Improving a nanobody against a Geomicrobium thioredoxin-like protein

Target, a thioredoxin-like fold domain-containing protein from Geomicrobium: MIAELSEQQFNEYERGYVLVVSPFCYTCQIAERFVYEASKVCGIEGSVYKINLQLTKHVAEKEQIMSVPTLLYKDGEHRERLVTMKSVLNVVHWMSAREEEH

Starting nanobody: QVQLVESGGGSVQAGGSLRLSCAASGVTSGIRAMGWFRQAPGKQREFVAAIKWKSGRTYYADSVKGRFTITRDNAKNTMYLQMDSLKPEDTAVYYCNADVRVTDDESEDYWGQGTQVTVSS

The two are predicted to dock like this:
């Protein structure tokens, strides 16, 4: 279960992962399971949140979110994203690469 | 075509050991990571262990830490799972999974057919 951020909380969130989702999105539900499980594997559950695209339209515009689900990594002004989440292992590989760089 | 073939499953008494193998064939662009998942009857498939192919860094589910060890042989494109101190709750079908590079930004997901591990009390 991944906690949801408001737009203000997203803007204040300096470093970590944010899964961008939309309501009634089946692939977003699947991606959320993959991301949650991968965060447990990597030991970073406390660094993973989600946002609801319909409630955070300014974030979507500023961050140029073109699709859901999108897994966003933030580190200050630095951004990386994963738009295809095919499995827990796929997300583990992606998250662990970010963790190894820092 | 990428194929993953598991072997080494079987039956063992609690406290015993088994070693699983997964050989990957048909890989042309490189393996990014490989891992083991398991599924017990009536339960969802769960993560067991993973290894990043190039670095060799490993990850484990909390339920298997200290008992299971994942390793790989880069030359043979083969991954192993050494399972020690086995418990009845480890009984499951174990699946090999590979994340195989397609491009710098994309990969494909492959699964083996599974191998049964049964741990009796």
């Amino acid at each position: 279960m991944i906690a949801e951020l408001s737009e203000q909380q997203f803007n204040e969130y300096e470093r970590g992962y944010v899964l961008v989702v939309s309501p009634f999105c089946y692939t977003c539900q699947i991606a959320e399971r993959f991301v949650y499980e991968a965060s447990k594997v990597c030991g970073i559950e406390g660094s993973v949140y989600k946002i609801n695209l319909q409630l955070t339209k300014h974030v979507a515009e500023k961050e140029q979110i073109m699709s859901v689900p999108t897994l966003l990594y933030k580190d200050g002004e630095h951004r990386e994203r994963l738009v295809t989440m095919k499995s827990v292992l796929n997300v583990v590989h992606w998250m662990s690469a970010r963790e190894e760089e820092h | 075509q990428v194929q993953l073939v598991e072997s080494g499953g079987g039956s063992v008494q609690a406290g015993g050991s088994l070693r699983l193998s997964c050989a990957a064939s048909g890989v042309t662009s490189g393996i990014r990571a490989m891992g083991w998942f398991r599924q017990a009857p009536g339960k969802q498939r769960e993560f067991v262990a993973a290894i990043k192919w190039k670095s060799g860094r490993t990850y484990y589910a909390d339920s298997v830490k200290g008992r299971f060890t994942i390793t790989r042989d880069n030359a043979k494109n083969t991954m192993y799972l050494q399972m020690d101190s086995l418990k009845p709750e480890d009984t499951a079908v174990y699946y090999c999974n590979a994340d195989v590079r397609v491009t710098d930004d994309e990969s494909e997901d492959y699964w083996g057919q599974g191998t049964q591990v049964t741990v009796s009390s």

The target's site combines helical residues (Val41, Cys42, Val88, Leu89, Asn90, Val92, His93, Ser96 and Glu100) with the loop residues Lys86 and Ser87. Nothing here was measured: all structures and effects on binding are computed.

Each variant makes one replacement in the parent, the best nanobody so far. Numbering runs sequentially along each chain, without an antibody numbering scheme.

1. Met34, in the binder's CDR1, grazes target Leu89. Does Met34 to Ile leave binding intact? Yes, and predicted binding improves. Isoleucine touches Leu89 just as lightly, so the gain may come from a branched side chain steadying the loop. This variant becomes the parent.

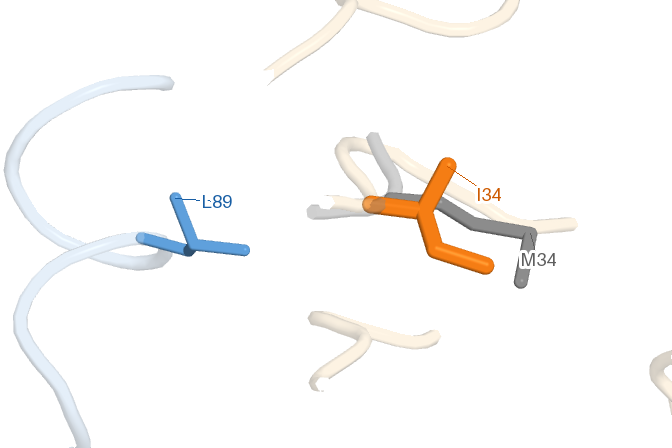
Met34 to Ile near Leu89, with the old side chain gray, the new one orange and target residues blue. These views use one predicted model apiece and draw its polar contacts as dashes; the discussion ignores those that don't recur across predictions.

2. Asn97, in CDR3, rests against target Leu89. Is Asn97 to Met better, worse or equivalent? It gives a far worse binder in the model. Methionine still meets Leu89, so the contacts leave the drop unexplained; the space may suit a short polar residue.

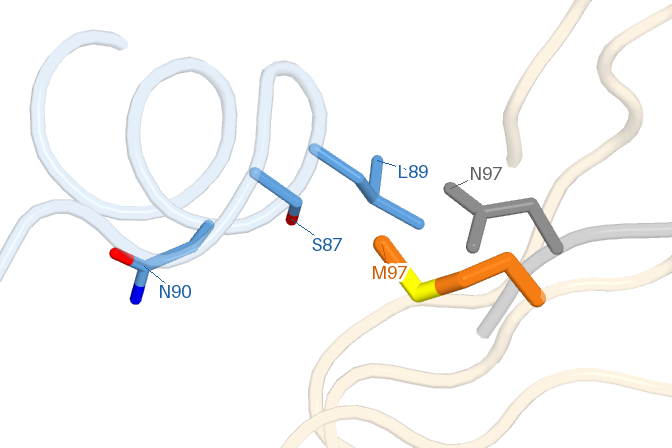
Asn97 to Met with target Ser87, Leu89 and Asn90.

3. Ala33, in CDR1, brushes target Leu89 and His93. Would I regret ordering Ala33 to Gly? Probably; predicted binding gets much worse. No reliable pose emerges, perhaps because losing the methyl group leaves a gap and loosens the backbone.

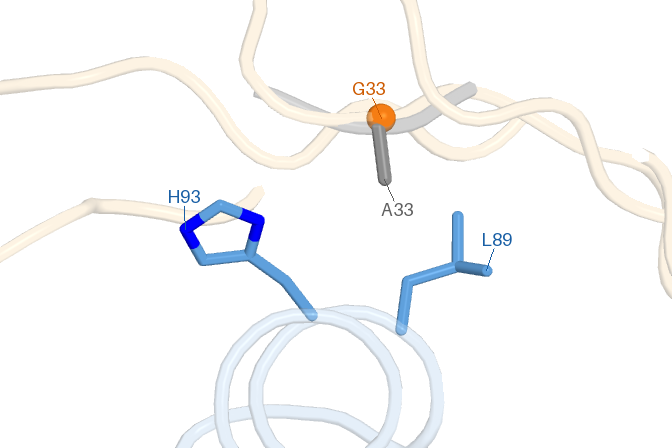
Ala33 to Gly with target Leu89 and His93.

4. Asp99, in CDR3, lies against target Leu89 and Asn90. Is the nanobody a worse binder after Asp99 to Tyr? Yes, it is predicted to bind worse. Tyrosine reaches target His93 and hydrogen-bonds to Asn90, but binder Ser107 loses its Asn90 bond and binder Phe37 leaves Leu89. The ring may crowd its neighbors.

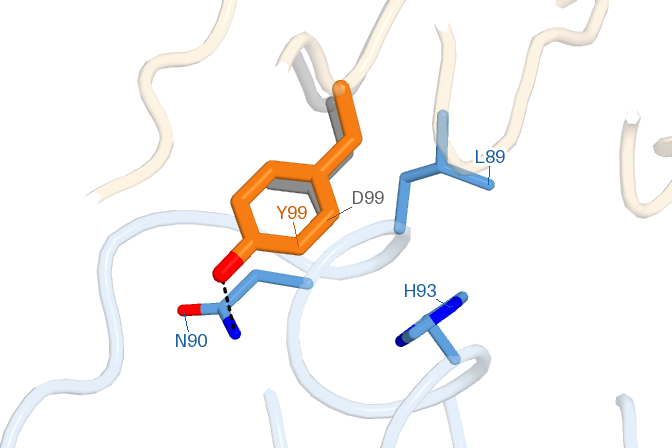
Asp99 to Tyr with target Leu89, Asn90 and His93.

5. Arg32, in CDR1, presses on target His93 and hydrogen-bonds to it. Does the Arg32 to Asn variant bind more tightly than the parent? Yes, according to the model. Asparagine keeps the packing without the bond, suggesting that a long, charged side chain is unnecessary here. This replacement is carried forward.

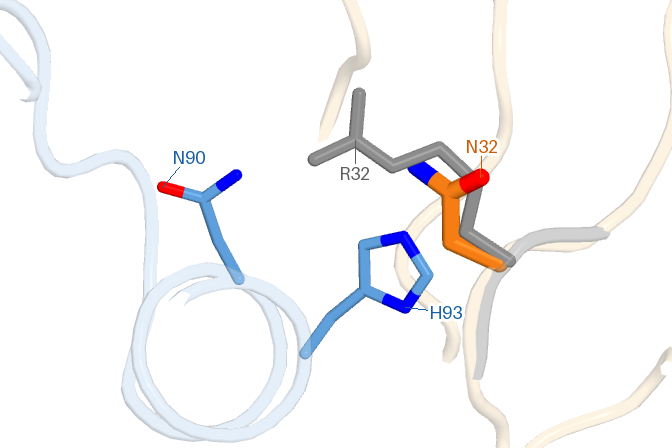
Arg32 to Asn with target Asn90 and His93.

6. Binder Asp99 still contacts target Leu89 and Asn90. Which way does binding move with Asp99 to Asn? Sharply downward, in the prediction. Asparagine keeps only Leu89, and binder Ser107 loses its hydrogen bond to Asn90. Since size hardly changes, the carboxylate may help organize this polar patch.

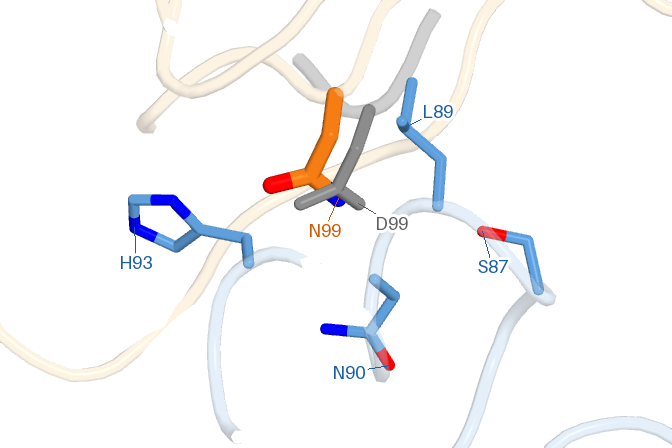
Asp99 to Asn with target Ser87, Leu89, Asn90 and His93.

7. Lys52, in CDR2, packs against and hydrogen-bonds to target Ser96, and forms a salt bridge with target Glu100. Does Lys52 to Ile preserve binding? Yes, and computed binding improves. Isoleucine lies against His93 and Ser96, binder Tyr59 gains packing on target Val92 and a bond to Ser96, and binder Asp99 bonds to target Asn90. Closer packing seems to outweigh losing the Glu100 salt bridges from both Lys52 and binder Arg57. This variant becomes the parent.

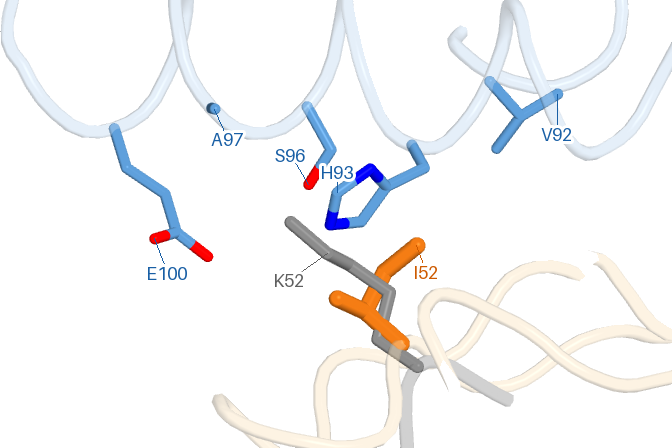
Lys52 to Ile with target Val92, His93, Ser96, Ala97 and Glu100.

8. Glu108, in CDR3, forms a salt bridge with target Lys86. Is Glu108 to Met better, worse or equivalent? Equivalent, by prediction. Methionine only skims Lys86, but binder Glu106 takes over the bridge, which probably compensates. The parent stays.

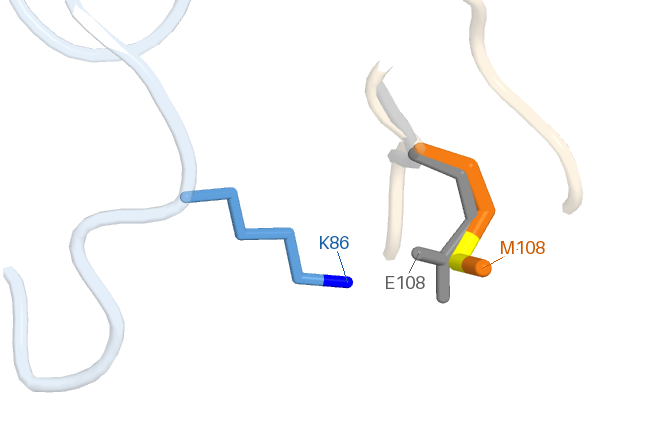
Glu108 to Met with target Lys86.

9. Arg57, in CDR2, now has only glancing contact with target Ser96 and Glu100. Would I regret ordering Arg57 to Tyr? Not really; predicted binding is about the same. Tyrosine finds no lasting partner, so this position appears peripheral. Arginine stays.

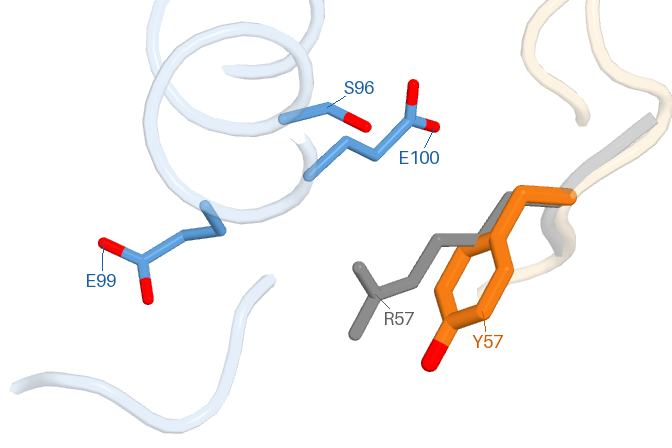
Arg57 to Tyr with target Ser96, Glu99 and Glu100.

10. Asp109, in CDR3, sits against target Ser87. Does the nanobody bind worse after Asp109 to Tyr? Yes, the model expects so. Tyrosine lies on target Lys86 and Asn90 instead, while binder Ile52 and Tyr59 lose contacts with target Ser96 and binder Asp99 leaves target Leu89. The ring may shift the whole pose.

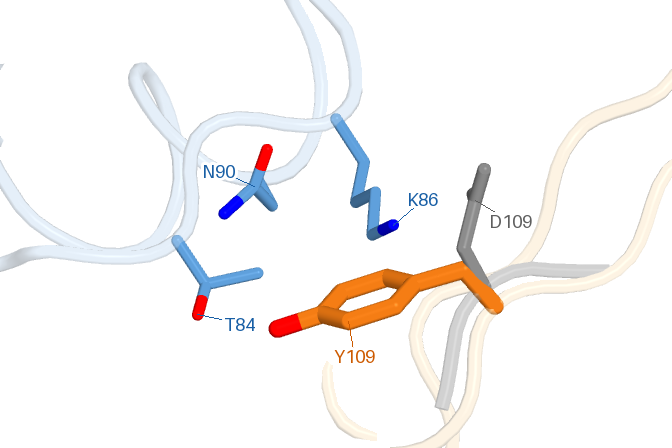
Asp109 to Tyr with target Thr84, Lys86 and Asn90, the old binder laid onto the new pose.

11. With binder Asp109 still against target Ser87, does Asp109 to Leu bind more tightly? No; predicted binding is weaker. Leucine touches target Lys86, Ser87 and Asn90, but binder Asp99 loses its Leu89 packing and Asn90 bond. This polar corner, beside a lysine, may prefer an acid to a hydrophobic group.

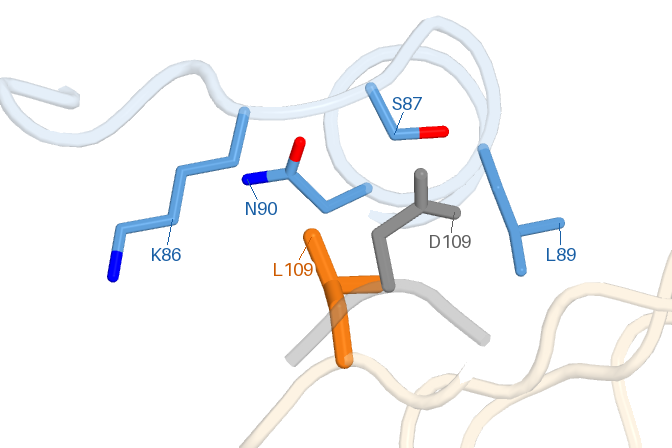
Asp109 to Leu with target Lys86, Ser87, Leu89 and Asn90.

12. Binder Asn32 leans on target His93. Which way does Asn32 to Tyr move binding? Neither way, in the model. Tyrosine also leans on His93, suggesting room for neutral side chains of different sizes. Asparagine stays.

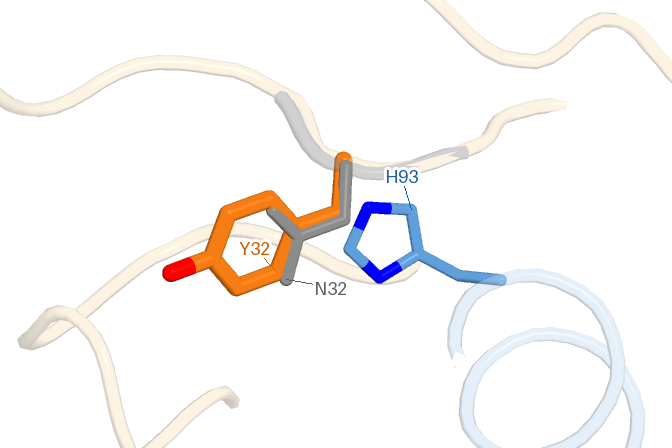
Asn32 to Tyr with target His93.

13. Ala98, in CDR3, just reaches target Leu89. Does Ala98 to Trp leave binding intact? No, it impairs predicted binding. Tryptophan makes no stable target contact, and binder Asp99 loses its bond to target Asn90. The large ring probably distorts the loop's base.

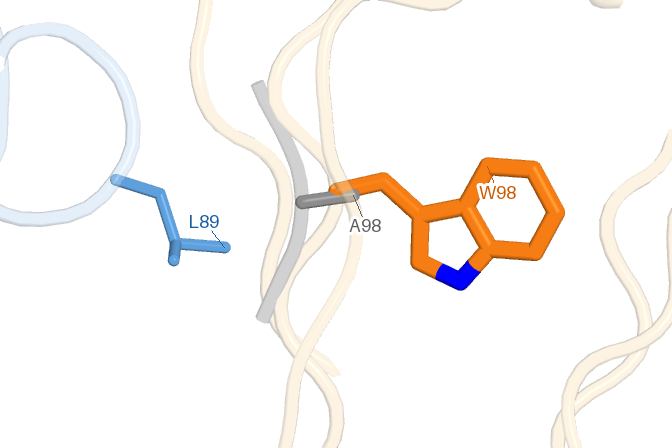
Ala98 to Trp with target Leu89.

14. Binder Asp99 packs against target Leu89 and Asn90, hydrogen-bonding to the latter. Is Asp99 to Ala better, worse or equivalent? Equivalent, as computed. Alanine keeps only Leu89, and binder Ser107 loses its bonds to target Lys86 and Asn90. However, binder Asp104 now bonds to target His93, and binder Asp105 to target Asn90 and Trp94. A small residue may allow this compensating rearrangement. The parent is retained.

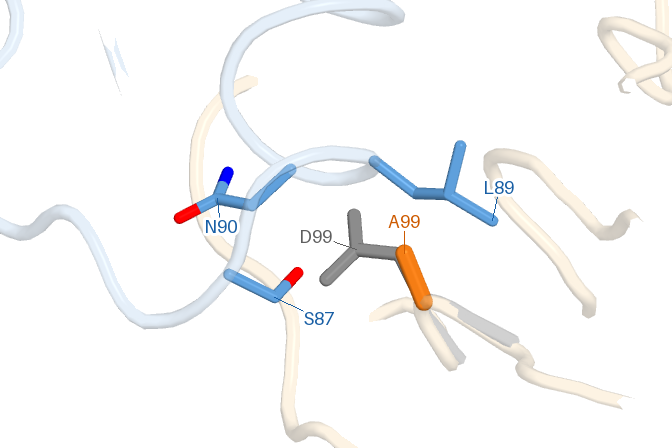
Asp99 to Ala with target Ser87, Leu89 and Asn90.

15. Binder Ile52 rests on target His93 and Ser96. Would I regret ordering Ile52 to Leu? Not really; predicted binding barely changes. Leucine keeps only His93, suggesting that aliphatic packing there matters more than exact shape. Isoleucine stays.

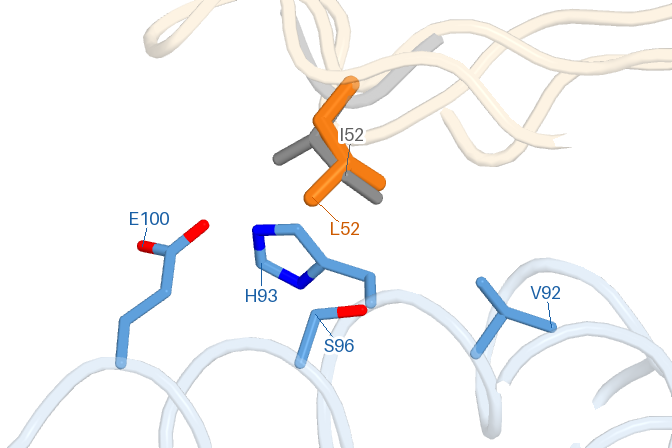
Ile52 to Leu with target Val92, His93, Ser96 and Glu100.

16. Binder Asp109 touches target Ser87. Is binding worse after Asp109 to Glu? No, it is predicted to be about the same. Glutamate keeps both the contact and the charge, consistent with a preference for an acid. The parent is unchanged.

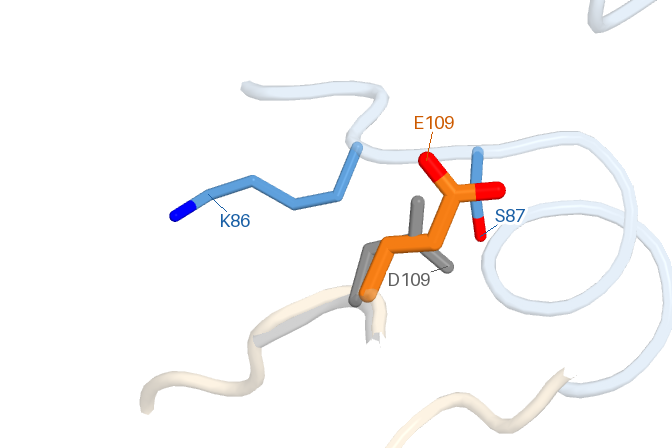
Asp109 to Glu with target Lys86 and Ser87.

17. Binder Asp99 retains its Leu89 packing and its hydrogen bond to target Asn90. Does Asp99 to Ile bind more tightly? No; modelled binding is weaker. Isoleucine touches both residues but cannot form the side-chain bond, and binder Ser107 also loses its Asn90 bond. Unlike alanine, it may be too bulky to permit compensation.

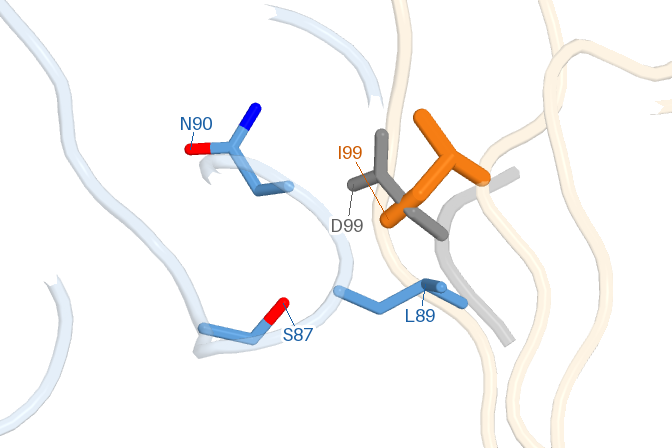
Asp99 to Ile with target Ser87, Leu89 and Asn90.

18. Glu106, in CDR3, has no persistent target contact. Which way does binding go with Glu106 to Asp? There is no clear predicted change. Aspartate forms a salt bridge with target Lys86, perhaps redundant since binder Glu108 already supplies one. It is not carried forward.

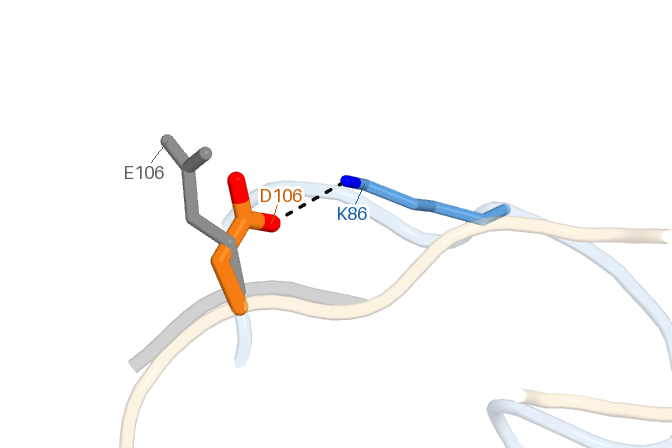
Glu106 to Asp with target Lys86.

The best design is variant 7, combining Met34 to Ile, Arg32 to Asn and Lys52 to Ile. It is predicted to bind far better than the starting nanobody, with a confidently modelled interface.

Final sequence: QVQLVESGGGSVQAGGSLRLSCAASGVTSGINAIGWFRQAPGKQREFVAAIIWKSGRTYYADSVKGRFTITRDNAKNTMYLQMDSLKPEDTAVYYCNADVRVTDDESEDYWGQGTQVTVSS

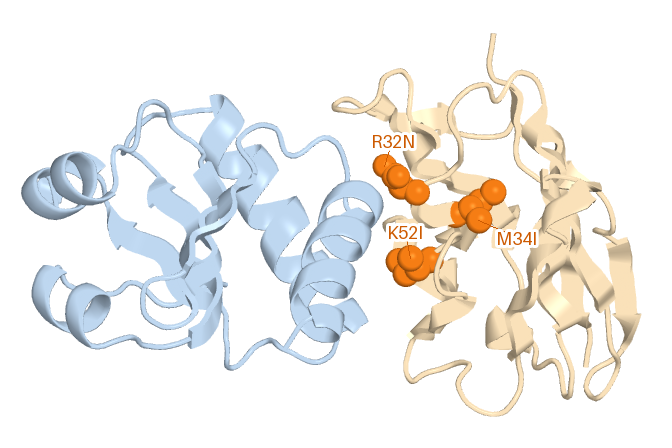
The final complex, with the target pale blue, the binder pale orange and side chains differing from the start as orange spheres.

The predictions favor close packing along the target's helices. Binder Phe37 covers target Val88 and Leu89, binder Phe47 meets target Val41, and binder Tyr59 spans target Val41, Cys42 and Val92 while bonding to Ser96, though none of these three was varied. Around target His93, the model prefers a neutral residue at binder position 32 and an aliphatic one at 52, even at the cost of salt bridges to target Glu100. Near target Leu89, it favors binder Ile34, Asn97, and alanines at 33 and 98.

Toward target Lys86, Ser87 and Asn90, the predictions favor polar partners: binder Asp99 and Ser107 for hydrogen bonds, an acid at 109, and one acid within reach of Lys86. They argue against glycine at 33, methionine at 97, tryptophan at 98, asparagine or bulky residues at 99, and hydrophobic residues at 109, where extra contacts come at the expense of neighboring ones.